# Reading a minibinder interface, edit by edit

The surface this binder covers is largely helical, with strands and loops contributing, and it mixes acidic side chains with aromatic and aliphatic ones. It belongs to a DUF4240 domain-containing protein from Actinomycetes, and the binder is a helical miniprotein of 68 residues.

Target sequence: MNDFWEIIGSSPMRDDTDVQTALDRVAGRLSKVSTDGLVEFAGRLERCLYLLDRRDFAEIPVELPDGRAFSQTSDHFLYARCACVLSGAAEFDKVLQTGTGFERFVAPGLQGAEGLLYLAPEIYESRTGEEMMVRSEFSIEWMSNKDGWA

Starting binder: NKDEFYFLFAELSSSFRLDRRSRKRLYRLRRKVKNSDNWEDVKERLERIERSDDWEDELDEYIDELLR

In silico complex, binder last:
């Protein structure tokens, strides 16, 4: 019923319009999820972001439209990982299994995928008046996944 | 241009080493600024705050000011 990937759905993640459309869709679906389900969703999200926390993905440069390239910062990498999750289970699984395809999420226009982090907490706080606390042992901060940074 | 500003926003967020709540507040600011013409002023102010010894309090005050 409230399977994580059924809530996420899928999106081509081509540009900011795709990002915002996907975020609106996920927010709409989360609005129908129980308060406990919101916490569960956030915990699953943190695990997915942790699994994507890998050196080879973090080292992919950001390319600006004019051709200049820059190293990802920690938060830019976090938001690129959010874009990968927001694209859906198929792309997420492919990136993890093959180690290829993450580079297309490292785009300035996809930075708004950061909003995925806030959807469940905002709904939870709106319903309850209290801050949502996630019971996750997975840190979303880069370099937290030691196996990915070996 | 505005795409470069959004990229720099993530860079500044990393420099501040923000916790989850502070990231959320900065995200709300970024979305509000996206629809305004004063984003260069916001960028300059955030860069100044980044260099301040009291940056955490100054950032909180500035975000509150702009989200009002």
């Amino acid at each position: 019923m409230n399977d994580f990937w059924e809530i996420i759905g899928s999106s081509p993640m081509r540009d900011d319009t795709d990002v915002q459309t996907a975020l609106d869709r996920v927010a709409g679906r989360l609005s129908k999820v129980s308060t406990d389900g919101l916490v569960e969703f956030a915990g699953r999200l943190e695990r997915c972001l942790y699994l994507l926390d890998r050196r080879d993905f973090a080292e992919i440069p950001v390319e600006l439209p004019d051709g200049r390239a820059f190293s990802q910062t920690s938060d830019h990498f976090l938001y690129a990982r959010c874009a990968c999750v927001l694209s859906g289970a198929a792309e997420f699984d492919k990136v993890l299994q093959t180690g290829t395809g993450f580079e297309r999420f490292v785009a300035p226009g996809l930075q708004g995928a950061e909003g995925l982090l806030y959807l469940a907490p905002e709904i939870y706080e709106s319903r309850t008046g209290e801050e949502m606390m996630v019971r996750s042992e997975f840190s979303i901060e880069w370099m937290s996944n030691k196996d990915g940074w070996a | 241009n505005k795409d470069e500003f959004y990229f720099l926003f993530a860079e500044l967020s990393s420099s501040f080493r923000l916790d989850r709540r502070s990231r959320k507040r900065l995200y709300r600011l970024r979305r509000k600024v996206k629809n305004s013409d004063n984003w260069e002023d916001v960028k300059e102010r955030l860069e100044r705050i980044e260099r301040s010894d009291d940056w955490e309090d100054e950032l909180d005050e500035y975000i509150d000011e702009l989200l009002r």

All structures and binding outcomes here are computed, and none has been tested by experiment. Each mutant is made from the best binder so far, the working design, and compared with it. Edits always refer to the binder.

## Mutant 1

What does Ala10→Asn/Ser14→Tyr do in helix 1?

Result: Predicted affinity decreases, so the starting binder stays. Originally, Ala10 rests against target His76 and Tyr79, while Ser14 hydrogen-bonds to target Thr73, Ser74 and the Asp75 backbone. Larger side chains may crowd this patch, but the mutant cannot be placed reliably, so the cause is uncertain.

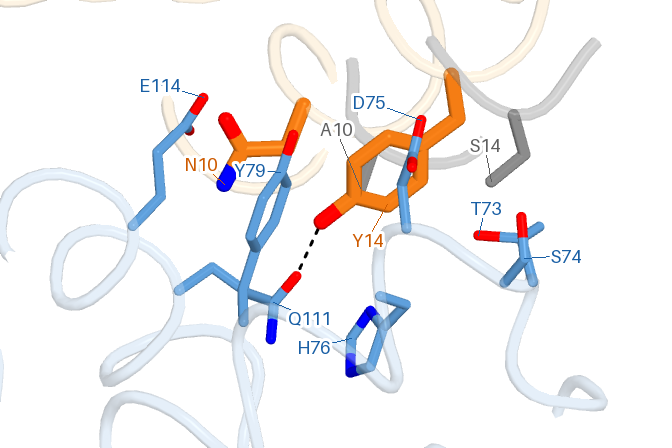
Ala10→Asn/Ser14→Tyr near target Thr73, Asp75, His76 and Tyr79, with old side chains gray, new ones orange and target residues blue. In every panel, a dashed line is a polar contact in that particular model; only those that persist from model to model count as bonds in the text.

## Mutant 2

How does Glu4→Arg/Lys34→Ile fare, with one edit in each of the first two helices?

Result: Predicted affinity is essentially unchanged, and neither edit is kept. Salt bridges from Glu4 to target Arg68 and from Lys34 to target Asp16 disappear, and Arg4 only grazes target Leu64. Relief of repulsion between Glu4 and target Asp66, plus new packing by binder Asp3 and Tyr6, may compensate.

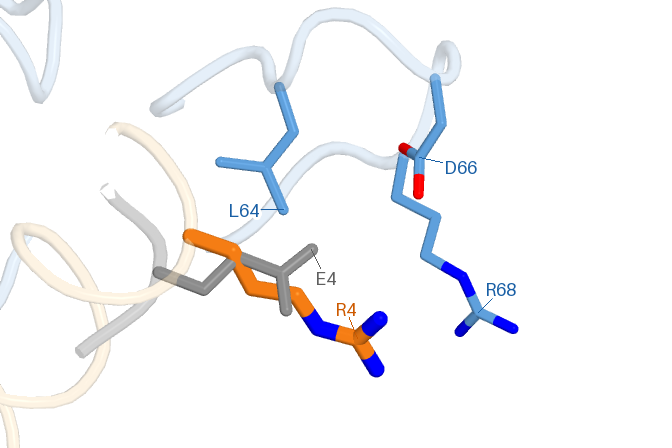
Glu4→Arg beside target Leu64, Asp66 and Arg68.

## Mutant 3

Does Arg30→Lys, which preserves a positive charge in helix 2, matter?

Result: The modelled interaction gets stronger, making this the working design. Both side chains form a salt bridge with target Glu114, so that contact does not explain the gain. It may come from new packing elsewhere: binder Tyr6 against target Gln111 and Gly112, and binder Phe7 against target Leu64.

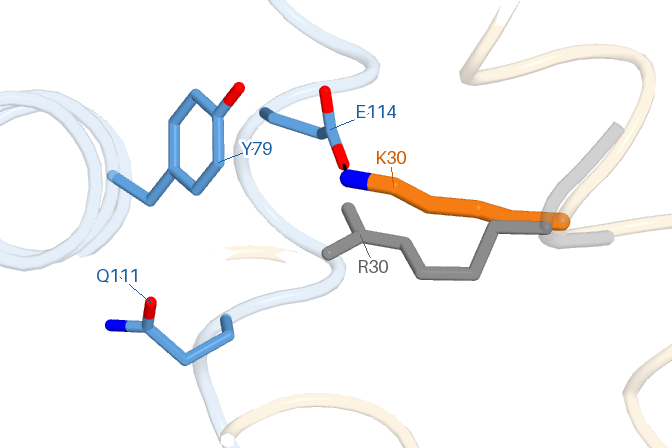
Arg30→Lys beside target Tyr79, Gln111 and Glu114.

## Mutant 4

What happens when Asp3→Leu/Lys30→Tyr removes two charges?

Result: The mutant is predicted to bind far worse and is dropped. Asp3 only brushes target Pro108 and Gly109, whereas Lys30 pairs with target Glu114, an ionic bond tyrosine cannot make. With no dependable model of the new complex, neither edit can be singled out.

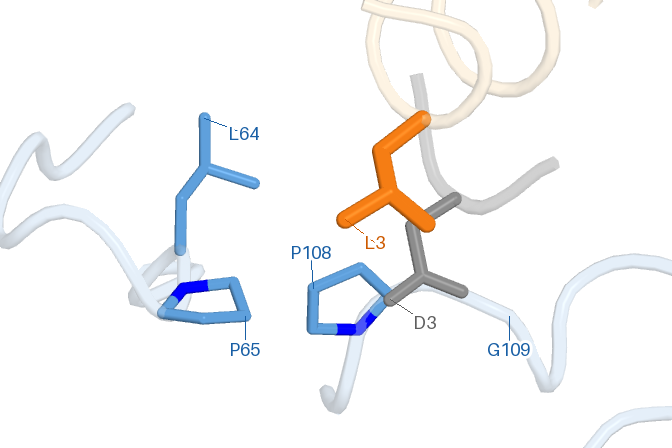
Asp3→Leu near target Leu64, Pro65, Pro108 and Gly109.

## Mutant 5

What follows from Lys24→Arg in helix 2?

Result: This edit is expected to enhance affinity and joins the working design. Like lysine, Arg24 lies against target Tyr118 and bridges to target Glu125, but it also packs against target Glu122. Its broad guanidinium group plausibly covers this acidic patch better.

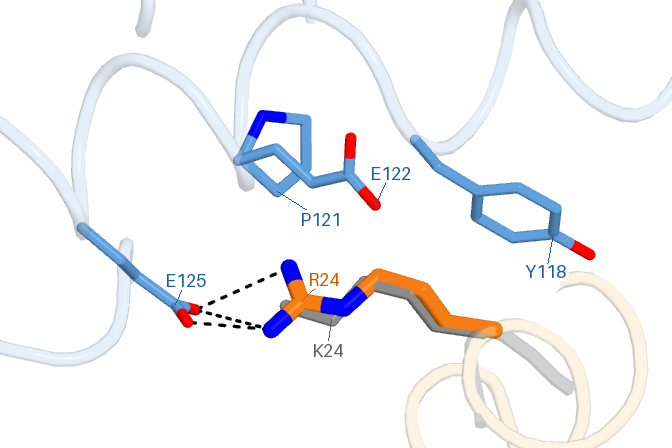
Lys24→Arg beside target Tyr118, Glu122 and Glu125.

## Mutant 6

How does Tyr6→Ile, exchanging a ring for a branched chain, affect binding?

Result: Predicted affinity decreases, and Tyr6 stays. Tyrosine lies against target Asp16 and Gln111, while isoleucine makes no lasting contact. The shorter side chain probably cannot span the gap.

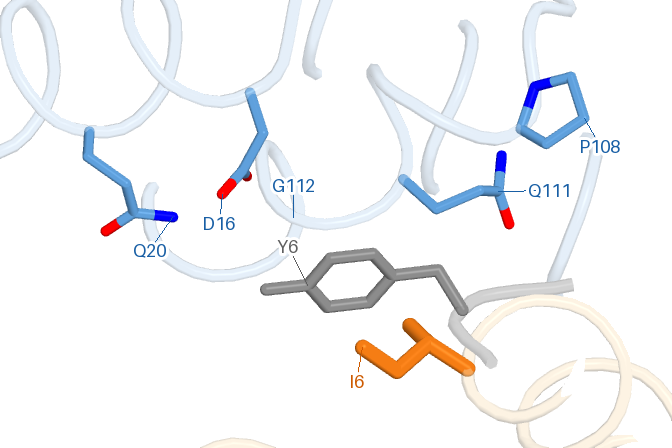
Tyr6→Ile near target Asp16, Pro108 and Gln111.

## Mutant 7

What comes of Glu11→Gln/Lys43→Phe, in helices 1 and 3?

Result: Predicted affinity increases sharply, and both edits are carried forward. Glu11 packs against target Thr73, Gln11 against target His76. Binder Asp3 gains a hydrogen bond to the backbone of target Gly109, and binder Phe7 reaches target Pro108. Shedding a negative charge may suit this acidic surface. Position 43 has no persistent target contact either way, but the two edits' contributions cannot be separated.

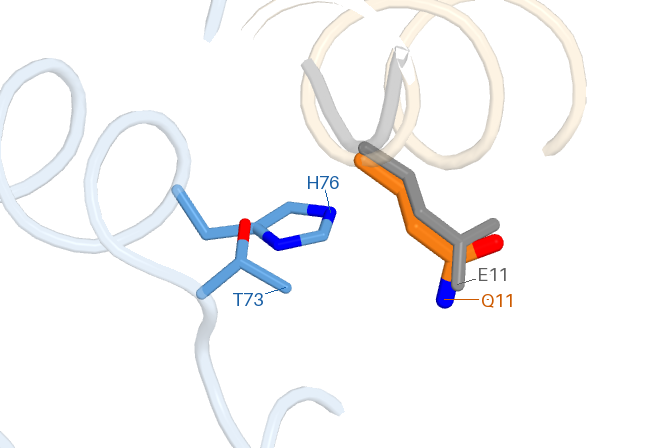
Glu11→Gln beside target Thr73 and His76.

## Mutant 8

Does Asn1→Ser, at the amino terminus, make a difference?

Result: The modelled interaction stays about as strong, and the edit is not adopted. Neither residue settles against the target, which probably explains the indifference.

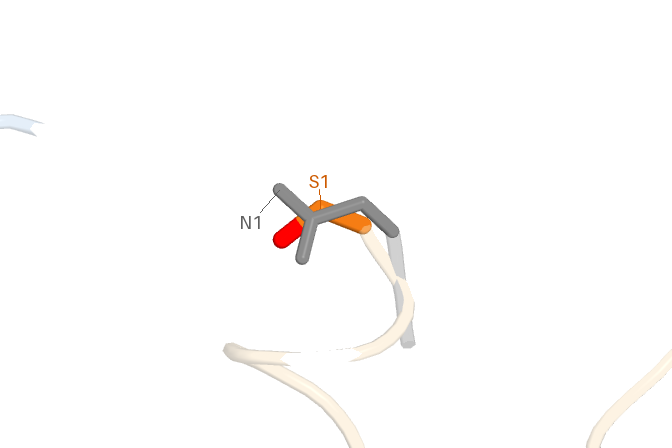
Asn1→Ser, with no target residue near enough to draw.

## Mutant 9

What does Arg23→Lys do in helix 2?

Result: Predicted affinity decreases steeply, so Arg23 remains. Arginine forms salt bridges with target Asp75 and Glu141 and packs against target Leu78 and Tyr118. Lysine retains only the Asp75 bridge. Charge alone seems insufficient where a longer, forked side chain can join separate acids.

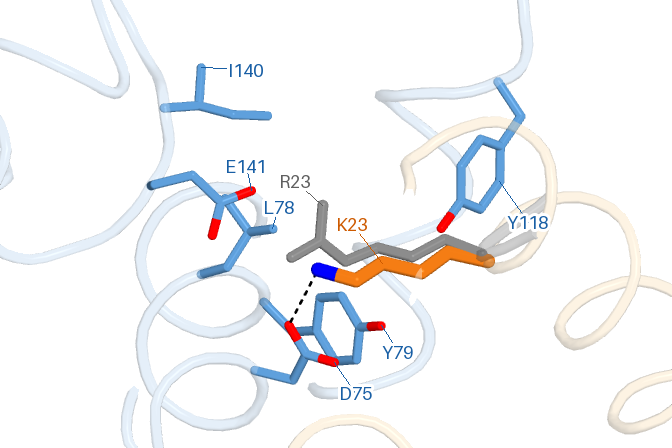
Arg23→Lys among target Asp75, Leu78, Tyr118 and Glu141.

## Mutant 10

How does Phe7→Gln, a polar replacement in helix 1, fare?

Result: It is predicted to bind worse and is set aside. Phe7 nestles among target Val62, Leu64, Phe70, His76 and Pro108. Glutamine touches Phe70 and hydrogen-bonds to His76 but loses the rest, apparently a poor trade in a mostly nonpolar pocket.

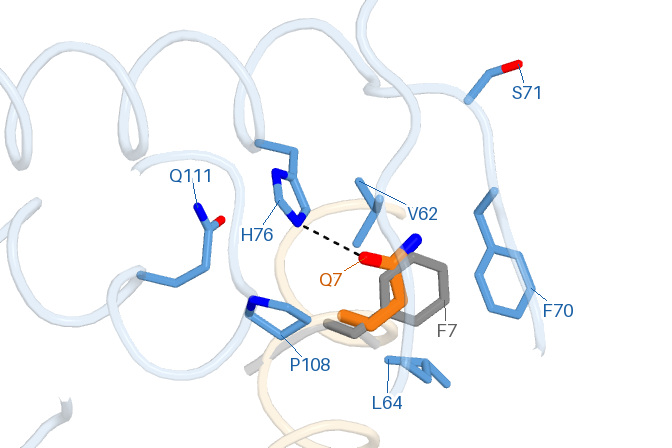
Phe7→Gln among target Val62, Leu64, Phe70, His76 and Pro108.

## Mutant 11

What is the effect of Ala10→Pro/Ser13→Ala in helix 1?

Result: The modelled interaction gets much weaker, and the working design stands. Ala13 still touches target Asp75 but lacks serine's hydrogen bonds to it and to target Tyr79. Pro10 keeps alanine's contacts and adds target Gln111, yet proline tends to distort helices. Either edit could be responsible.

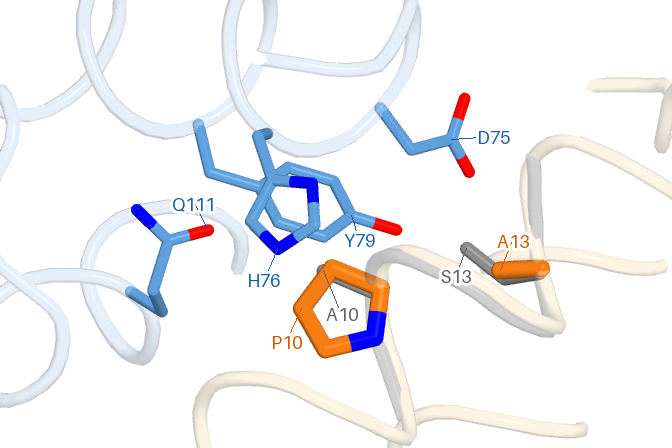
Ala10→Pro/Ser13→Ala beside target Asp75, His76, Tyr79 and Gln111.

## Mutant 12

What happens with the smaller side chains of Tyr6→Thr/Arg28→Ser?

Result: The pair is expected to reduce affinity greatly and is discarded. Tyr6 now hydrogen-bonds to target Asp16 and covers target Pro108, Gln111 and Gly112, while threonine reaches only Gln111. Ser28 loses arginine's salt bridge with target Glu122. Both losses may contribute.

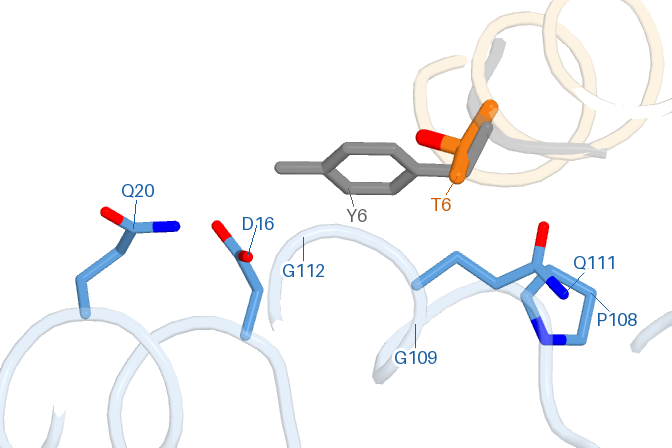
Tyr6→Thr near target Asp16, Pro108, Gln111 and Gly112.

## Mutant 13

How does Arg23→Lys/Tyr27→Asn, one helical turn apart, compare with the working design?

Result: Predicted affinity decreases, and neither edit is retained. Lys23 again misses target Glu141 and Leu78. Asn27 keeps tyrosine's contacts with target Glu114 and Tyr118 but loses target Gly115. The drop is milder than for Arg23→Lys alone, perhaps because lysine here still packs against Tyr118.

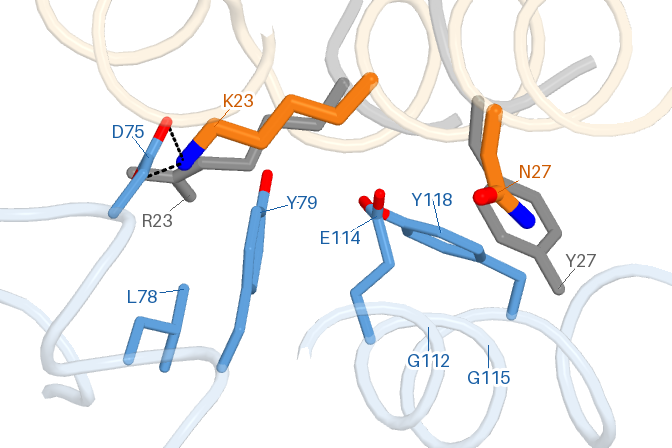
Arg23→Lys/Tyr27→Asn near target Asp75, Glu114, Gly115 and Tyr118.

## Mutant 14

What does Ala10→Val/Lys30→Tyr do across the two contacting helices?

Result: This mutant is predicted to bind much worse, leaving the working design in place. Tyr30 gives up lysine's salt bridge with target Glu114 and merely skims target Asp16. Val10 adds contact with target Asp75, but its branching may fit poorly here. The blame cannot be divided.

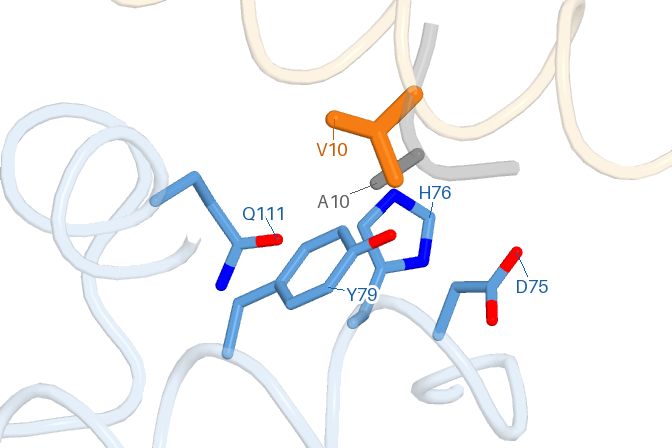
Ala10→Val beside target Asp75, His76 and Tyr79.

## Mutant 15

What follows from Arg24→Glu/Tyr27→His in helix 2?

Result: The modelled interaction gets weaker, so both edits are dropped. Arginine's salt bridges with target Glu122 and Glu125 vanish, and Glu24 puts a negative charge near Glu122. His27 gains a hydrogen bond to target Glu114 but leaves target Gly115. Charge reversal is a plausible cause, though it is not tested alone.

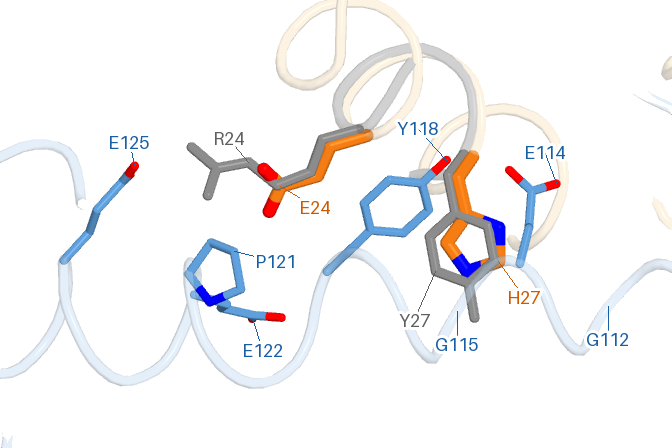
Arg24→Glu/Tyr27→His near target Glu114, Tyr118, Glu122 and Glu125.

## Mutant 16

What does Ala10→Pro do by itself?

Result: Predicted affinity decreases greatly, and Ala10 stays. Proline adds target Asp75 and Gln111 to alanine's contacts, but binder Asp3 loses target Pro108 and Gly109, and binder Tyr6 loses packing against target Asp16. Lacking a backbone NH, proline probably disturbs helix 1. This edit could suffice to explain mutant 11.

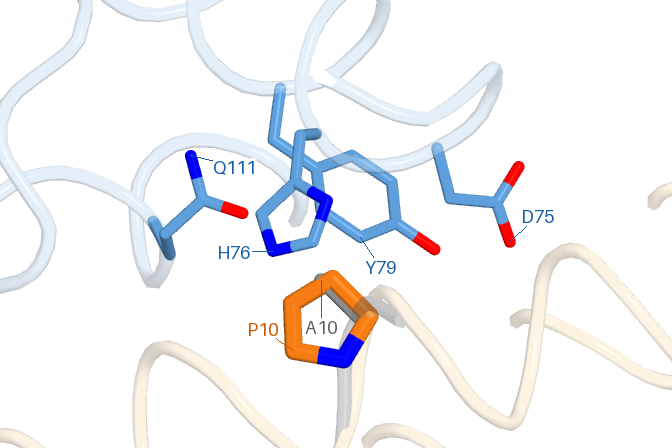
Ala10→Pro beside target Asp75, His76, Tyr79 and Gln111.

## What this target wants

The best design is mutant 7, carrying Glu11→Gln/Lys24→Arg/Arg30→Lys/Lys43→Phe. It is predicted to bind far better than the starting binder, with a confidently modelled interface.

Final binder: NKDEFYFLFAQLSSSFRLDRRSRRRLYRLKRKVKNSDNWEDVFERLERIERSDDWEDELDEYIDELLR

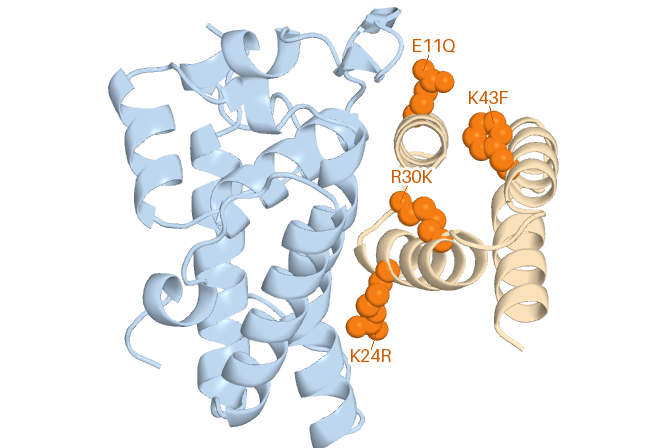
The final complex, with the target pale blue, the binder pale orange and the changed side chains as orange spheres.

On binder helix 1, the predictions favor aromatics: Tyr6 reaching target Asp16, and Phe7 filling the nonpolar pocket around target Phe70. They favor a small, helix-friendly Ala10 and support Gln11, though only together with Phe43. Binder Ser13 and Ser14 supply hydrogen bonds around target Asp75, but neither is tested alone.

On binder helix 2, they favor positive charges matched to the target's acids: Arg23 for Asp75 and Glu141, Arg24 for Glu122 and Glu125, and Lys30 for Glu114. Binder Arg20, Arg28 and Lys34 add salt bridges and Tyr27 adds packing, with their individual worth unresolved.

The predictions argue against proline at binder position 10, lysine at 23, and smaller replacements for the rings at 6 and 7. On the less direct evidence of paired edits, they also discourage bulk at 10 or 14, an acid at 24 and tyrosine at 30.